Client: The target is a glycosyltransferase family 28 N-terminal domain-containing protein from Pedobacter.

Target sequence: MSQVLVLSNPSPGDVKPILGLASELITRGEKVTFFSSDEFKTPIENIGAEFKAYTQDLSVFKKEENDDEKPKSGLISALLEPMKFIDDIMVQIRGLKFDYAVLSPSYPYANIITQLLGISRTQQIISD

Starting minibinder sequence: NNPEDKMTEKERRRILRIFRRFFRRVIAFMEENGQSPEKVREIIRIFDFLEELLLAEIERLMQ

Computed backbone of the complex, before any changes:
């Protein structure tokens, strides 16, 4: 049984197309672990995927938003934010092995994450 | 613009501890996943560079 890691931006525009793909993979007998935010838990579980929630601040997905709280140092925040995000994923998938990954377009730190996680990936461009 | 003008030595130690712990955890994770020594060495070089940047910024904020 192939195991697939799905790293999705937590927005309907990214989740909906990947749900269709993930559903097809599950129908073919692959096991899908699907990262998103809690608001997408129900539709992800409905297709038979293993849902995992990002547990860190989702600001990495919103670059232009108005934050209520500014960091103390832009450089320190720029270093610590990826660390928290990547650690969240590492902790949740520790001990799991994946045959490939499916990623949203412009997924934060995609190249670093796939290298650190040692996952051979299928490059997935989610077209219209 | 930082609302506080100076970083304390206590904050310096905490930030470095967080960074170095994460560095160790990444390396351990990569080795547990069977990543090649070449890939691990490349990541070590990146972390060394990032640590230099972090130390310089901390020093700037402490002055």
């Amino acid at each position: 049984m192939s195991q697939v890691l799905v790293l999705s931006n937590p927005s309907p525009g990214d989740v909906k197309p990947i749900l269709g793909l993930a559903s097809e993979l599950i129908t073919r007998g692959e096991k899908v672990t699907f990262f998103s935010s809690d608001e997408f838990k129900t539709p992800i579980e409905n297709i038979g995927a293993e849902f995992k929630a990002y547990t860190q601040d989702l600001s990495v997905f919103k670059k232009e938003e108005n934050d209520d709280e500014k960091p103390k140092s832009g450089l320190i925040s720029a270093l610590l934010e990826p660390m928290k995000f990547i650690d969240d994923i590492m902790v949740q998938i520790r001990g799991l092995k994946f045959d490939y990954a499916v990623l949203s377009p412009s997924y934060p730190y995609a190249n670093i994450i796939t290298q650190l996680l040692g996952i051979s990936r299928t490059q997935q461009i989610i077209s219209d | 613009n930082n609302p506080e003008d100076k970083m304390t030595e206590k904050e310096r130690r905490r930030i470095l501890r967080i960074f170095r712990r994460f560095f160790r955890r990444v390396i351990a994770f990569m080795e547990e996943n069977g990543q090649s020594p070449e890939k691990v060495r490349e990541i070590i070089r990146i972390f060394d560079f990032l640590e230099e940047l972090l130390l310089a910024e901390i020093e700037r904020l402490m002055q």

Consultant: All structures and changes in binding here are predictions, not measurements.

Client: Does R25T in the binder favour binding or disfavour it?

Consultant: Neither, the prediction suggests. On helix 1, arginine's salt bridge to target D87 becomes a hydrogen bond, and threonine also meets target M90. Binder R21 forms its own bridge to D87, perhaps compensating. The starting sequence remains the working design.

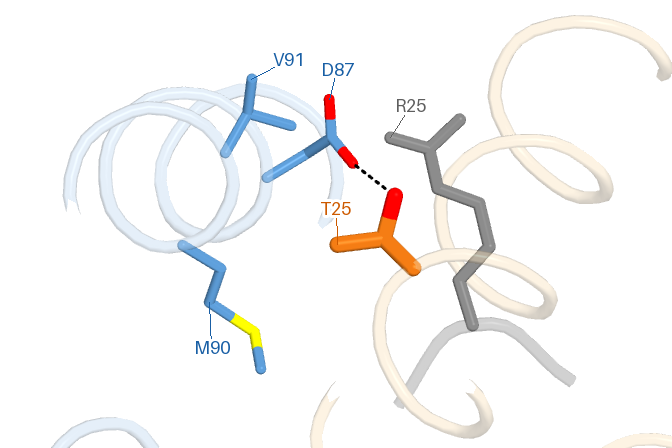
R25T beside target D87, M90 and V91, with the old side chain gray, the new one orange and target residues blue. Here and below, any dashes link polar atoms that lie close in one sampled model; some don't hold up in repeat predictions, and the text doesn't count them.

Client: Does the binder bind better with M7L and L53I?

Consultant: No, predicted binding is about the same. Loop residue 7 only grazes the target either way. On helix 2, I53 sits more snugly against target L75, without evident benefit. Neither substitution is kept.

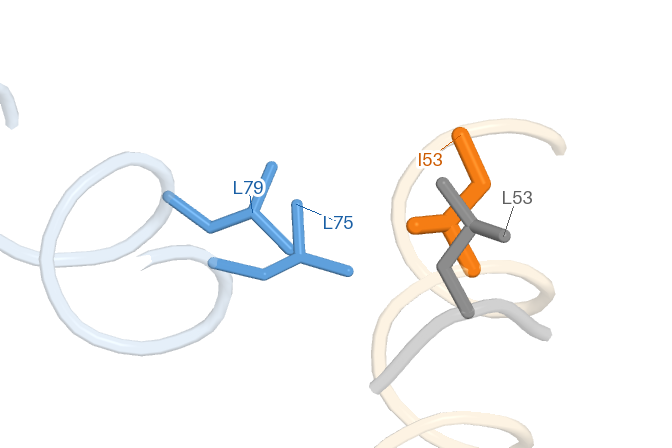
L53I near target L75 and L79.

Client: Do I15H, A28E, F29L and L53I weaken the interaction?

Consultant: No, it is predicted to tighten. H15 keeps target I76 and adds L80, while L29 exchanges target I93 for L116, retaining M90 and L117. I53 rests against target L75, and residue 28 still has no lasting contact. Better coverage of these hydrophobic residues may help, though no substitution can be credited alone. All four enter the working design.

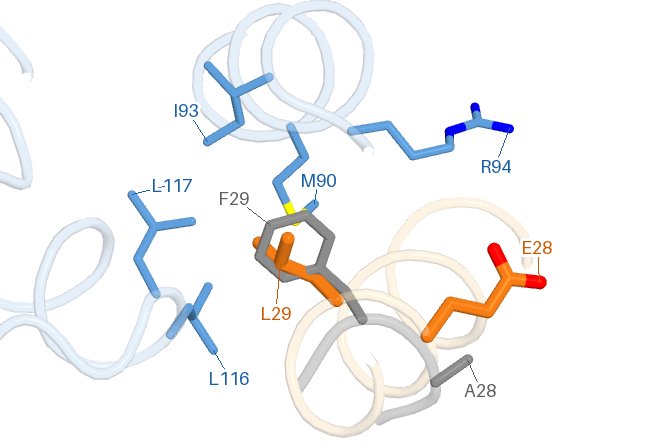
F29L and A28E with target M90, I93, R94, L116 and L117.

Client: Could D5S and E57R weaken the interaction?

Consultant: Yes, probably severely, and no reliable complex is predicted. D5 only skims target K72, whereas E57 hydrogen-bonds to target S73 and lies against L75 and I76. That makes the charge reversal at 57 the likelier cause.

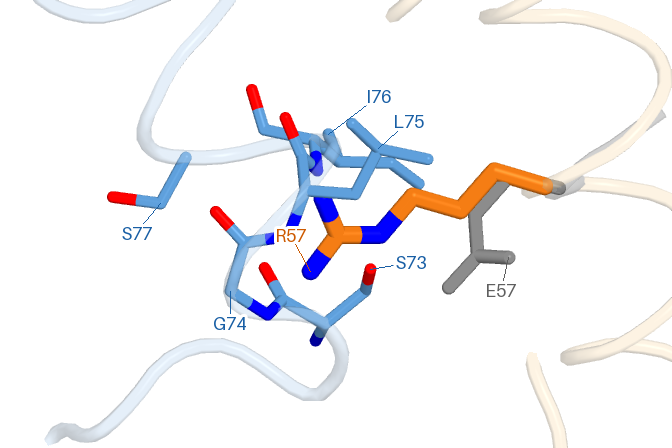
E57R laid onto the earlier design's pose, near target S73, L75 and I76.

Client: Does L54F favour binding or disfavour it?

Consultant: It strongly disfavours predicted binding. Phenylalanine keeps leucine's contacts with target I76 and L79 and adds L80, but binder H15, L29 and L50 lose target I76, L116 and L79, respectively. The larger ring on helix 2 may disturb the surrounding fit.

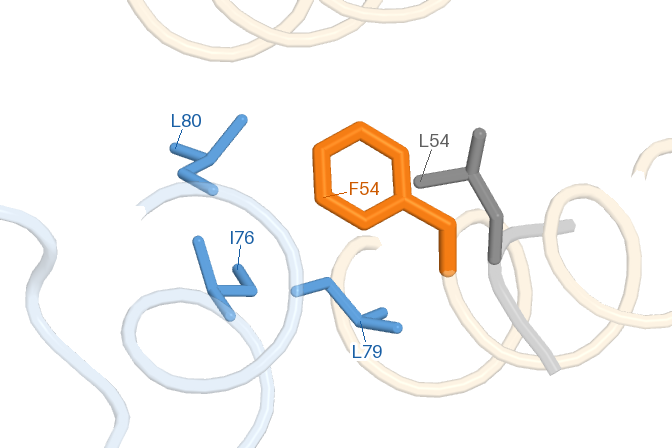
L54F among target I76, L79 and L80.

Client: Does the binder bind better with F22L and R25H?

Consultant: No, it is predicted to bind far worse. F22 lies across target M83, I86, D87 and M90; leucine loses I86 and M90 and meets F61 and K84 instead. H25 replaces the salt bridge to target D87 with a hydrogen bond. This design alone cannot separate the two effects.

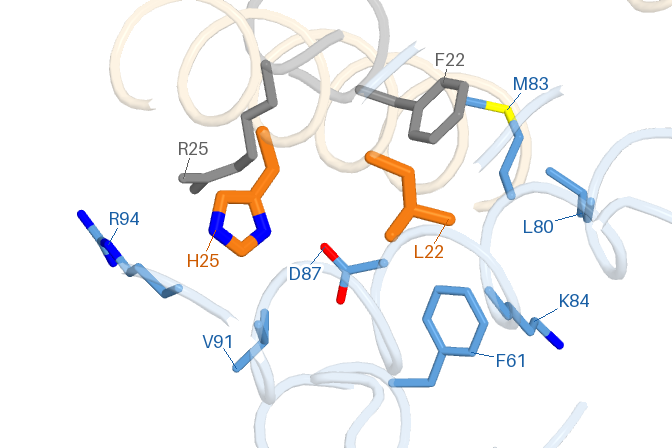
F22L and R25H with target F61, M83, K84 and D87.

Client: Does R25H alone weaken the interaction?

Consultant: No, the modelled interaction tightens, and R25H joins the working design. Arginine bridges to target D87 but, since the four-part substitution, also sits near the positive target R94. Histidine, mostly neutral, hydrogen-bonds to D87 and may avoid that repulsion. This points to F22L as the problem in the previous design.

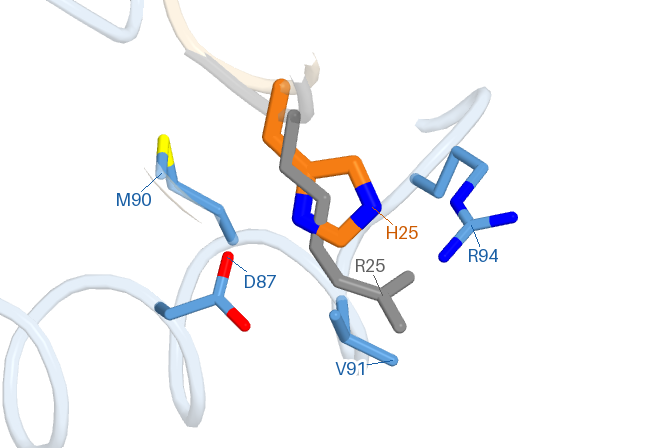
R25H beside target D87, M90, V91 and R94.

Client: Could R14Y and F22L weaken the interaction?

Consultant: Yes, a large loss is expected. Y14 removes a positive charge near target K84, but L22 again gives up target I86 and M90, and binder I18 leaves target L80. Leucine seems unable to cover the surface that the aromatic ring does.

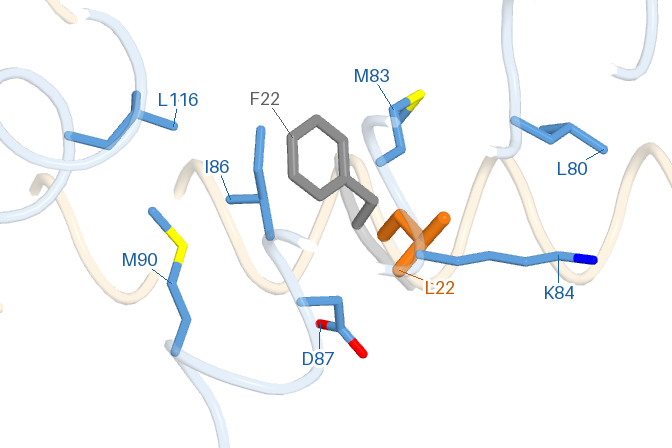
F22L with target M83, K84, I86, D87 and M90.

Client: Do F22Y and E57D favour binding or disfavour it?

Consultant: They heavily disfavour it in the prediction, which finds no dependable bound arrangement. Tyrosine adds a hydroxyl at F22's largely hydrophobic site, and aspartate may be too short to reach target S73 as E57 does. Either could be responsible.

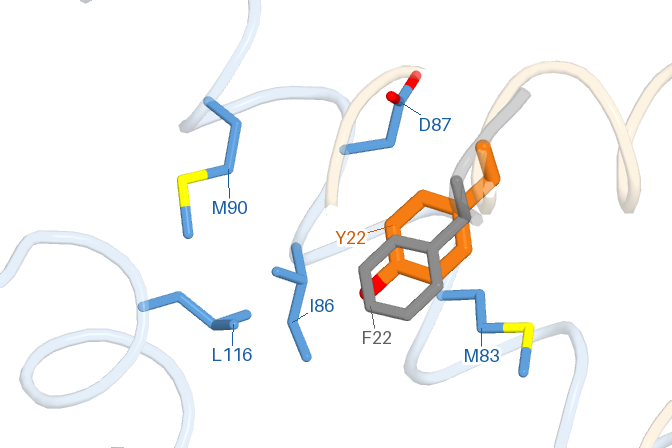
F22Y near target M83, I86, D87 and M90.

Client: Is binding better with E4W, K6T, E11W and F22R?

Consultant: No, it is computed to be far worse, with no trustworthy placement of the binder. Beforehand, target K72 forms a salt bridge with E11 and a backbone hydrogen bond with K6, and brushes E4. Removing E11's charge or putting one at F22's hydrophobic site could each be costly.

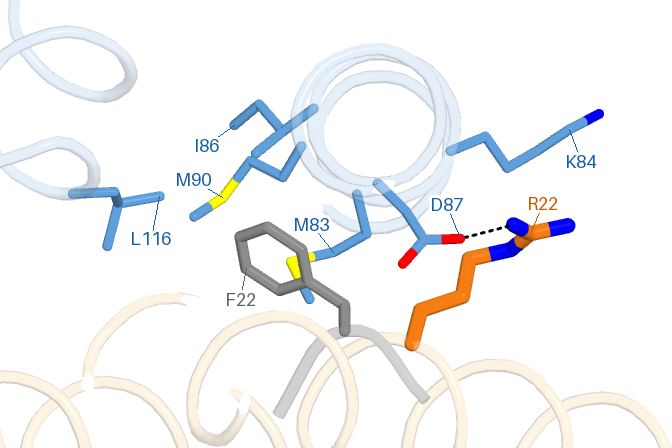
F22R near target M83, I86, D87 and M90.

Client: Do H15W, I18Y, N33V and L50I weaken the interaction?

Consultant: Yes, the predicted weakening is large. W15 trades target I76 for P71, and Y18 leaves target L80 and K84 for F61. V33 loses a hydrogen bond to the target's L116 backbone, and I50 scarcely reaches target L79. The bigger rings may fit poorly, but the blame cannot be divided.

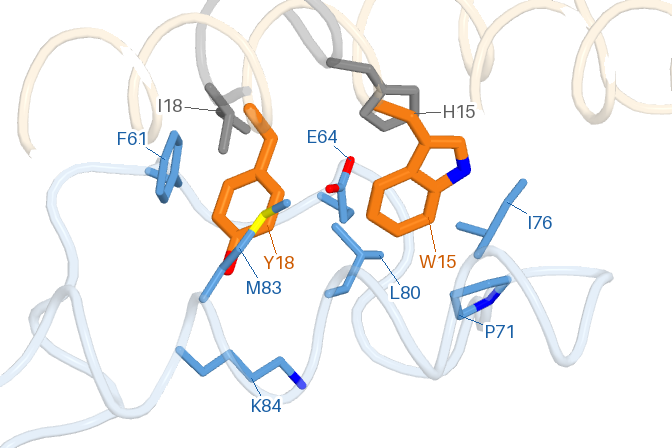
H15W and I18Y with target F61, P71, I76, L80 and K84.

Client: Could I18K and H25R weaken the interaction?

Consultant: Yes, they are expected to weaken it greatly. K18 leaves target L80 and K84 for F61, plausibly because lysine suits neither a hydrophobic nor a positive neighbour. R25 regains its salt bridge to target D87, while binder R21 loses its own.

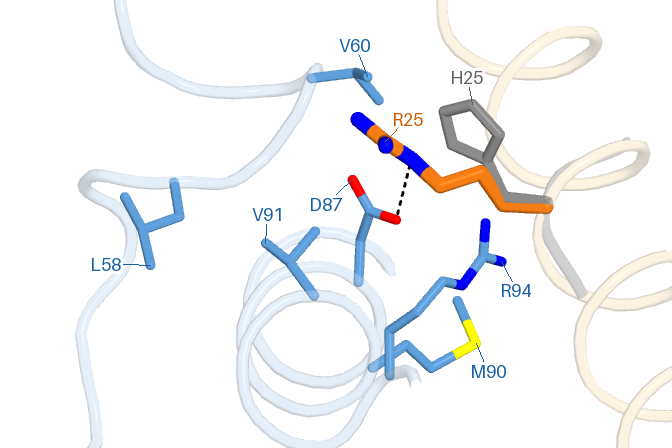
H25R near target D87, V91 and R94, with the old binder laid onto the new pose.

Client: Do I18L and H25K favour binding or disfavour it?

Consultant: They sharply disfavour modelled binding, and the binder shifts. L18 holds no steady contact where isoleucine meets target L80 and K84, so shape may matter there. K25 turns the hydrogen bond to target D87 into a salt bridge, and again R21's bridge disappears.

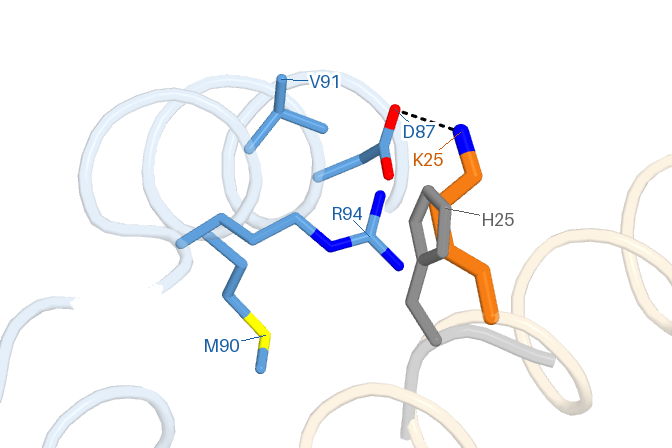
H25K beside target D87, M90, V91 and R94.

Client: Does the binder bind better with E57R and L61P?

Consultant: No, far worse by prediction, and no convincing complex emerges. The glutamate that bonds to target S73 is gone again. L61 has only glancing contacts, but proline could disrupt the end of helix 2.

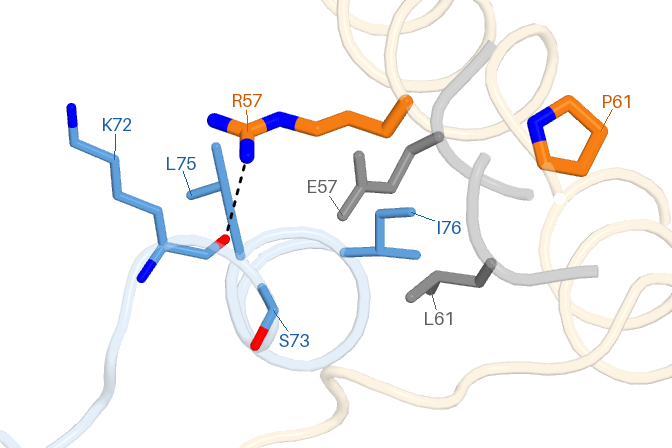
E57R and L61P near target K72, S73, L75 and I76.

Client: Does F19R weaken the interaction?

Consultant: Yes, predicted binding falls steeply. Phenylalanine contacts target L80 and M83, while arginine keeps only M83. Binder K6 and E11 also release target K72, and H15 loses target I76. A charge on this hydrophobic patch probably unsettles that end of helix 1.

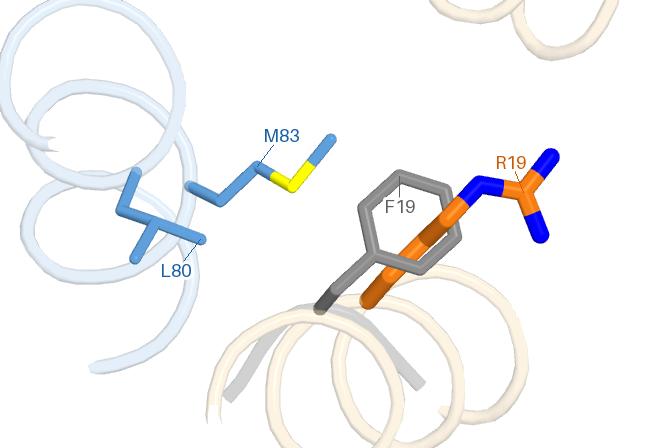
F19R beside target L80 and M83.

Client: Could R14Q, R21K, H25Y and V26M weaken the interaction?

Consultant: Yes, a large drop is predicted. Q14 removes a like charge near target K84, but positions 21 and 25 both lose their polar bonds to target D87. Y25 meets target M90, which binder residues 22 and 26 no longer contact. Lost bonds and crowding are both plausible causes.

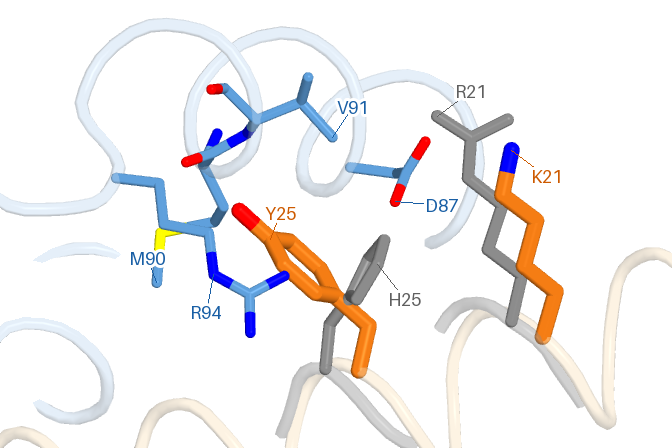
H25Y and R21K with target D87, M90, V91 and R94.

Client: Do K6R and V26A favour binding or disfavour it?

Consultant: They favour it in the prediction, and both enter the working design. R6 keeps the backbone hydrogen bond to target K72, and A26 still touches target M90 and L116, so their own contacts don't explain the gain. Elsewhere, binder M30 and Q35 gain contacts with target L116, and F47 with target M83. The smaller alanine may allow closer seating, though its effect isn't isolated.

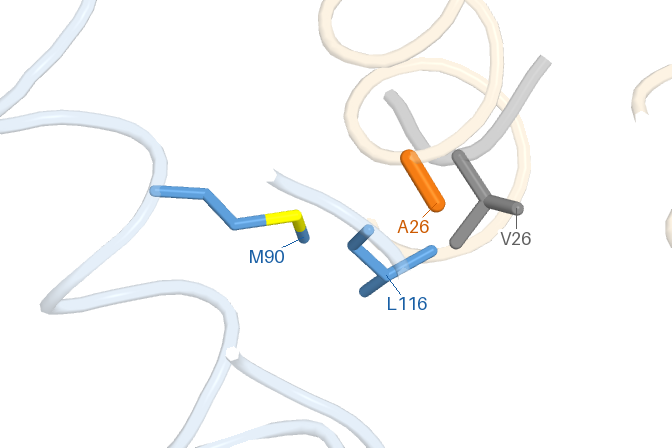
V26A beside target M90 and L116.

Client: Is binding better with E4L, D5Y, H25I and Q35S?

Consultant: No, it is expected to be far worse. Residues 4 and 5 have little contact either way. I25 meets target M90 but cannot hydrogen-bond to D87, and the shorter S35 loses the bonds to the target backbone at Q115 and L116. Binder E11 also loses target K72. These polar losses may explain the drop.

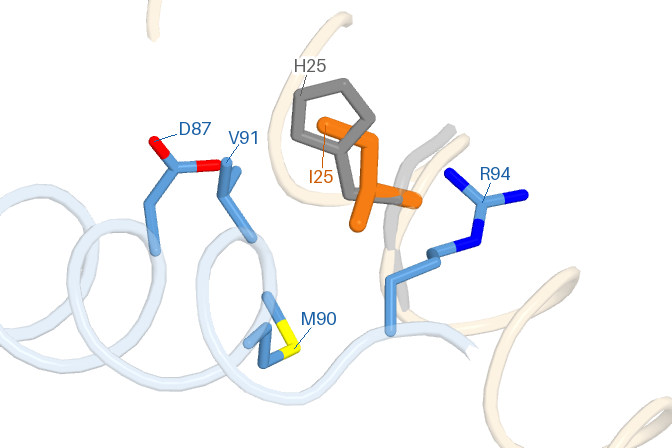
H25I near target D87, M90, V91 and R94.

Client: Which design is best overall?

Consultant: The working design carrying K6R, I15H, R25H, V26A, A28E, F29L and L53I. It is predicted to bind far better than the start, with a confidently modelled interface.

Final sequence: NNPEDRMTEKERRRHLRIFRRFFRHAIELMEENGQSPEKVREIIRIFDFLEEILLAEIERLMQ

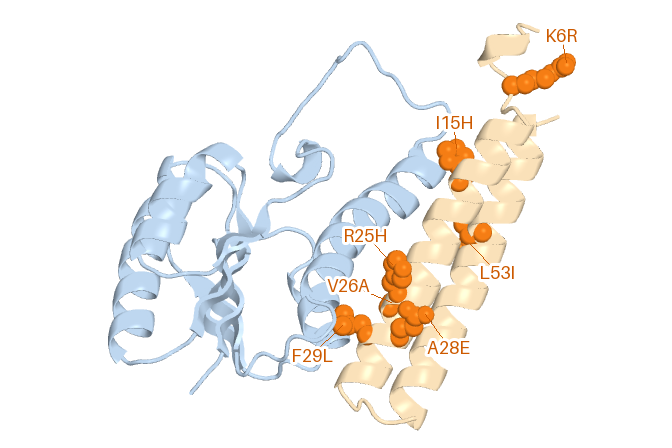
The final complex, with the target pale blue, the binder pale orange and side chains that differ from the start as orange spheres.

Client: What does this target want from a binder?

Consultant: The predictions favour closely fitted cover for the target's hydrophobic helical surface, from L75 through M83 to M90 and L116. On the binder, that means phenylalanine at 19 and 22, leucine at 54 and probably isoleucine at 18. H15, the small A26, L29 and I53 fit too, though their gains come only in combinations.

Around that core, they favour polar partners: binder E11 for target K72, E57 for target S73, R21 and a hydrogen-bonding H25 for target D87, and Q35 for the target backbone.

They argue against positive charge at 19, extra bulk at 54 and leucine at 22. Less certainly, because other substitutions accompany them, they also disfavour polar groups at 22, replacing I18 or E57, and losing position 25's bond to target D87.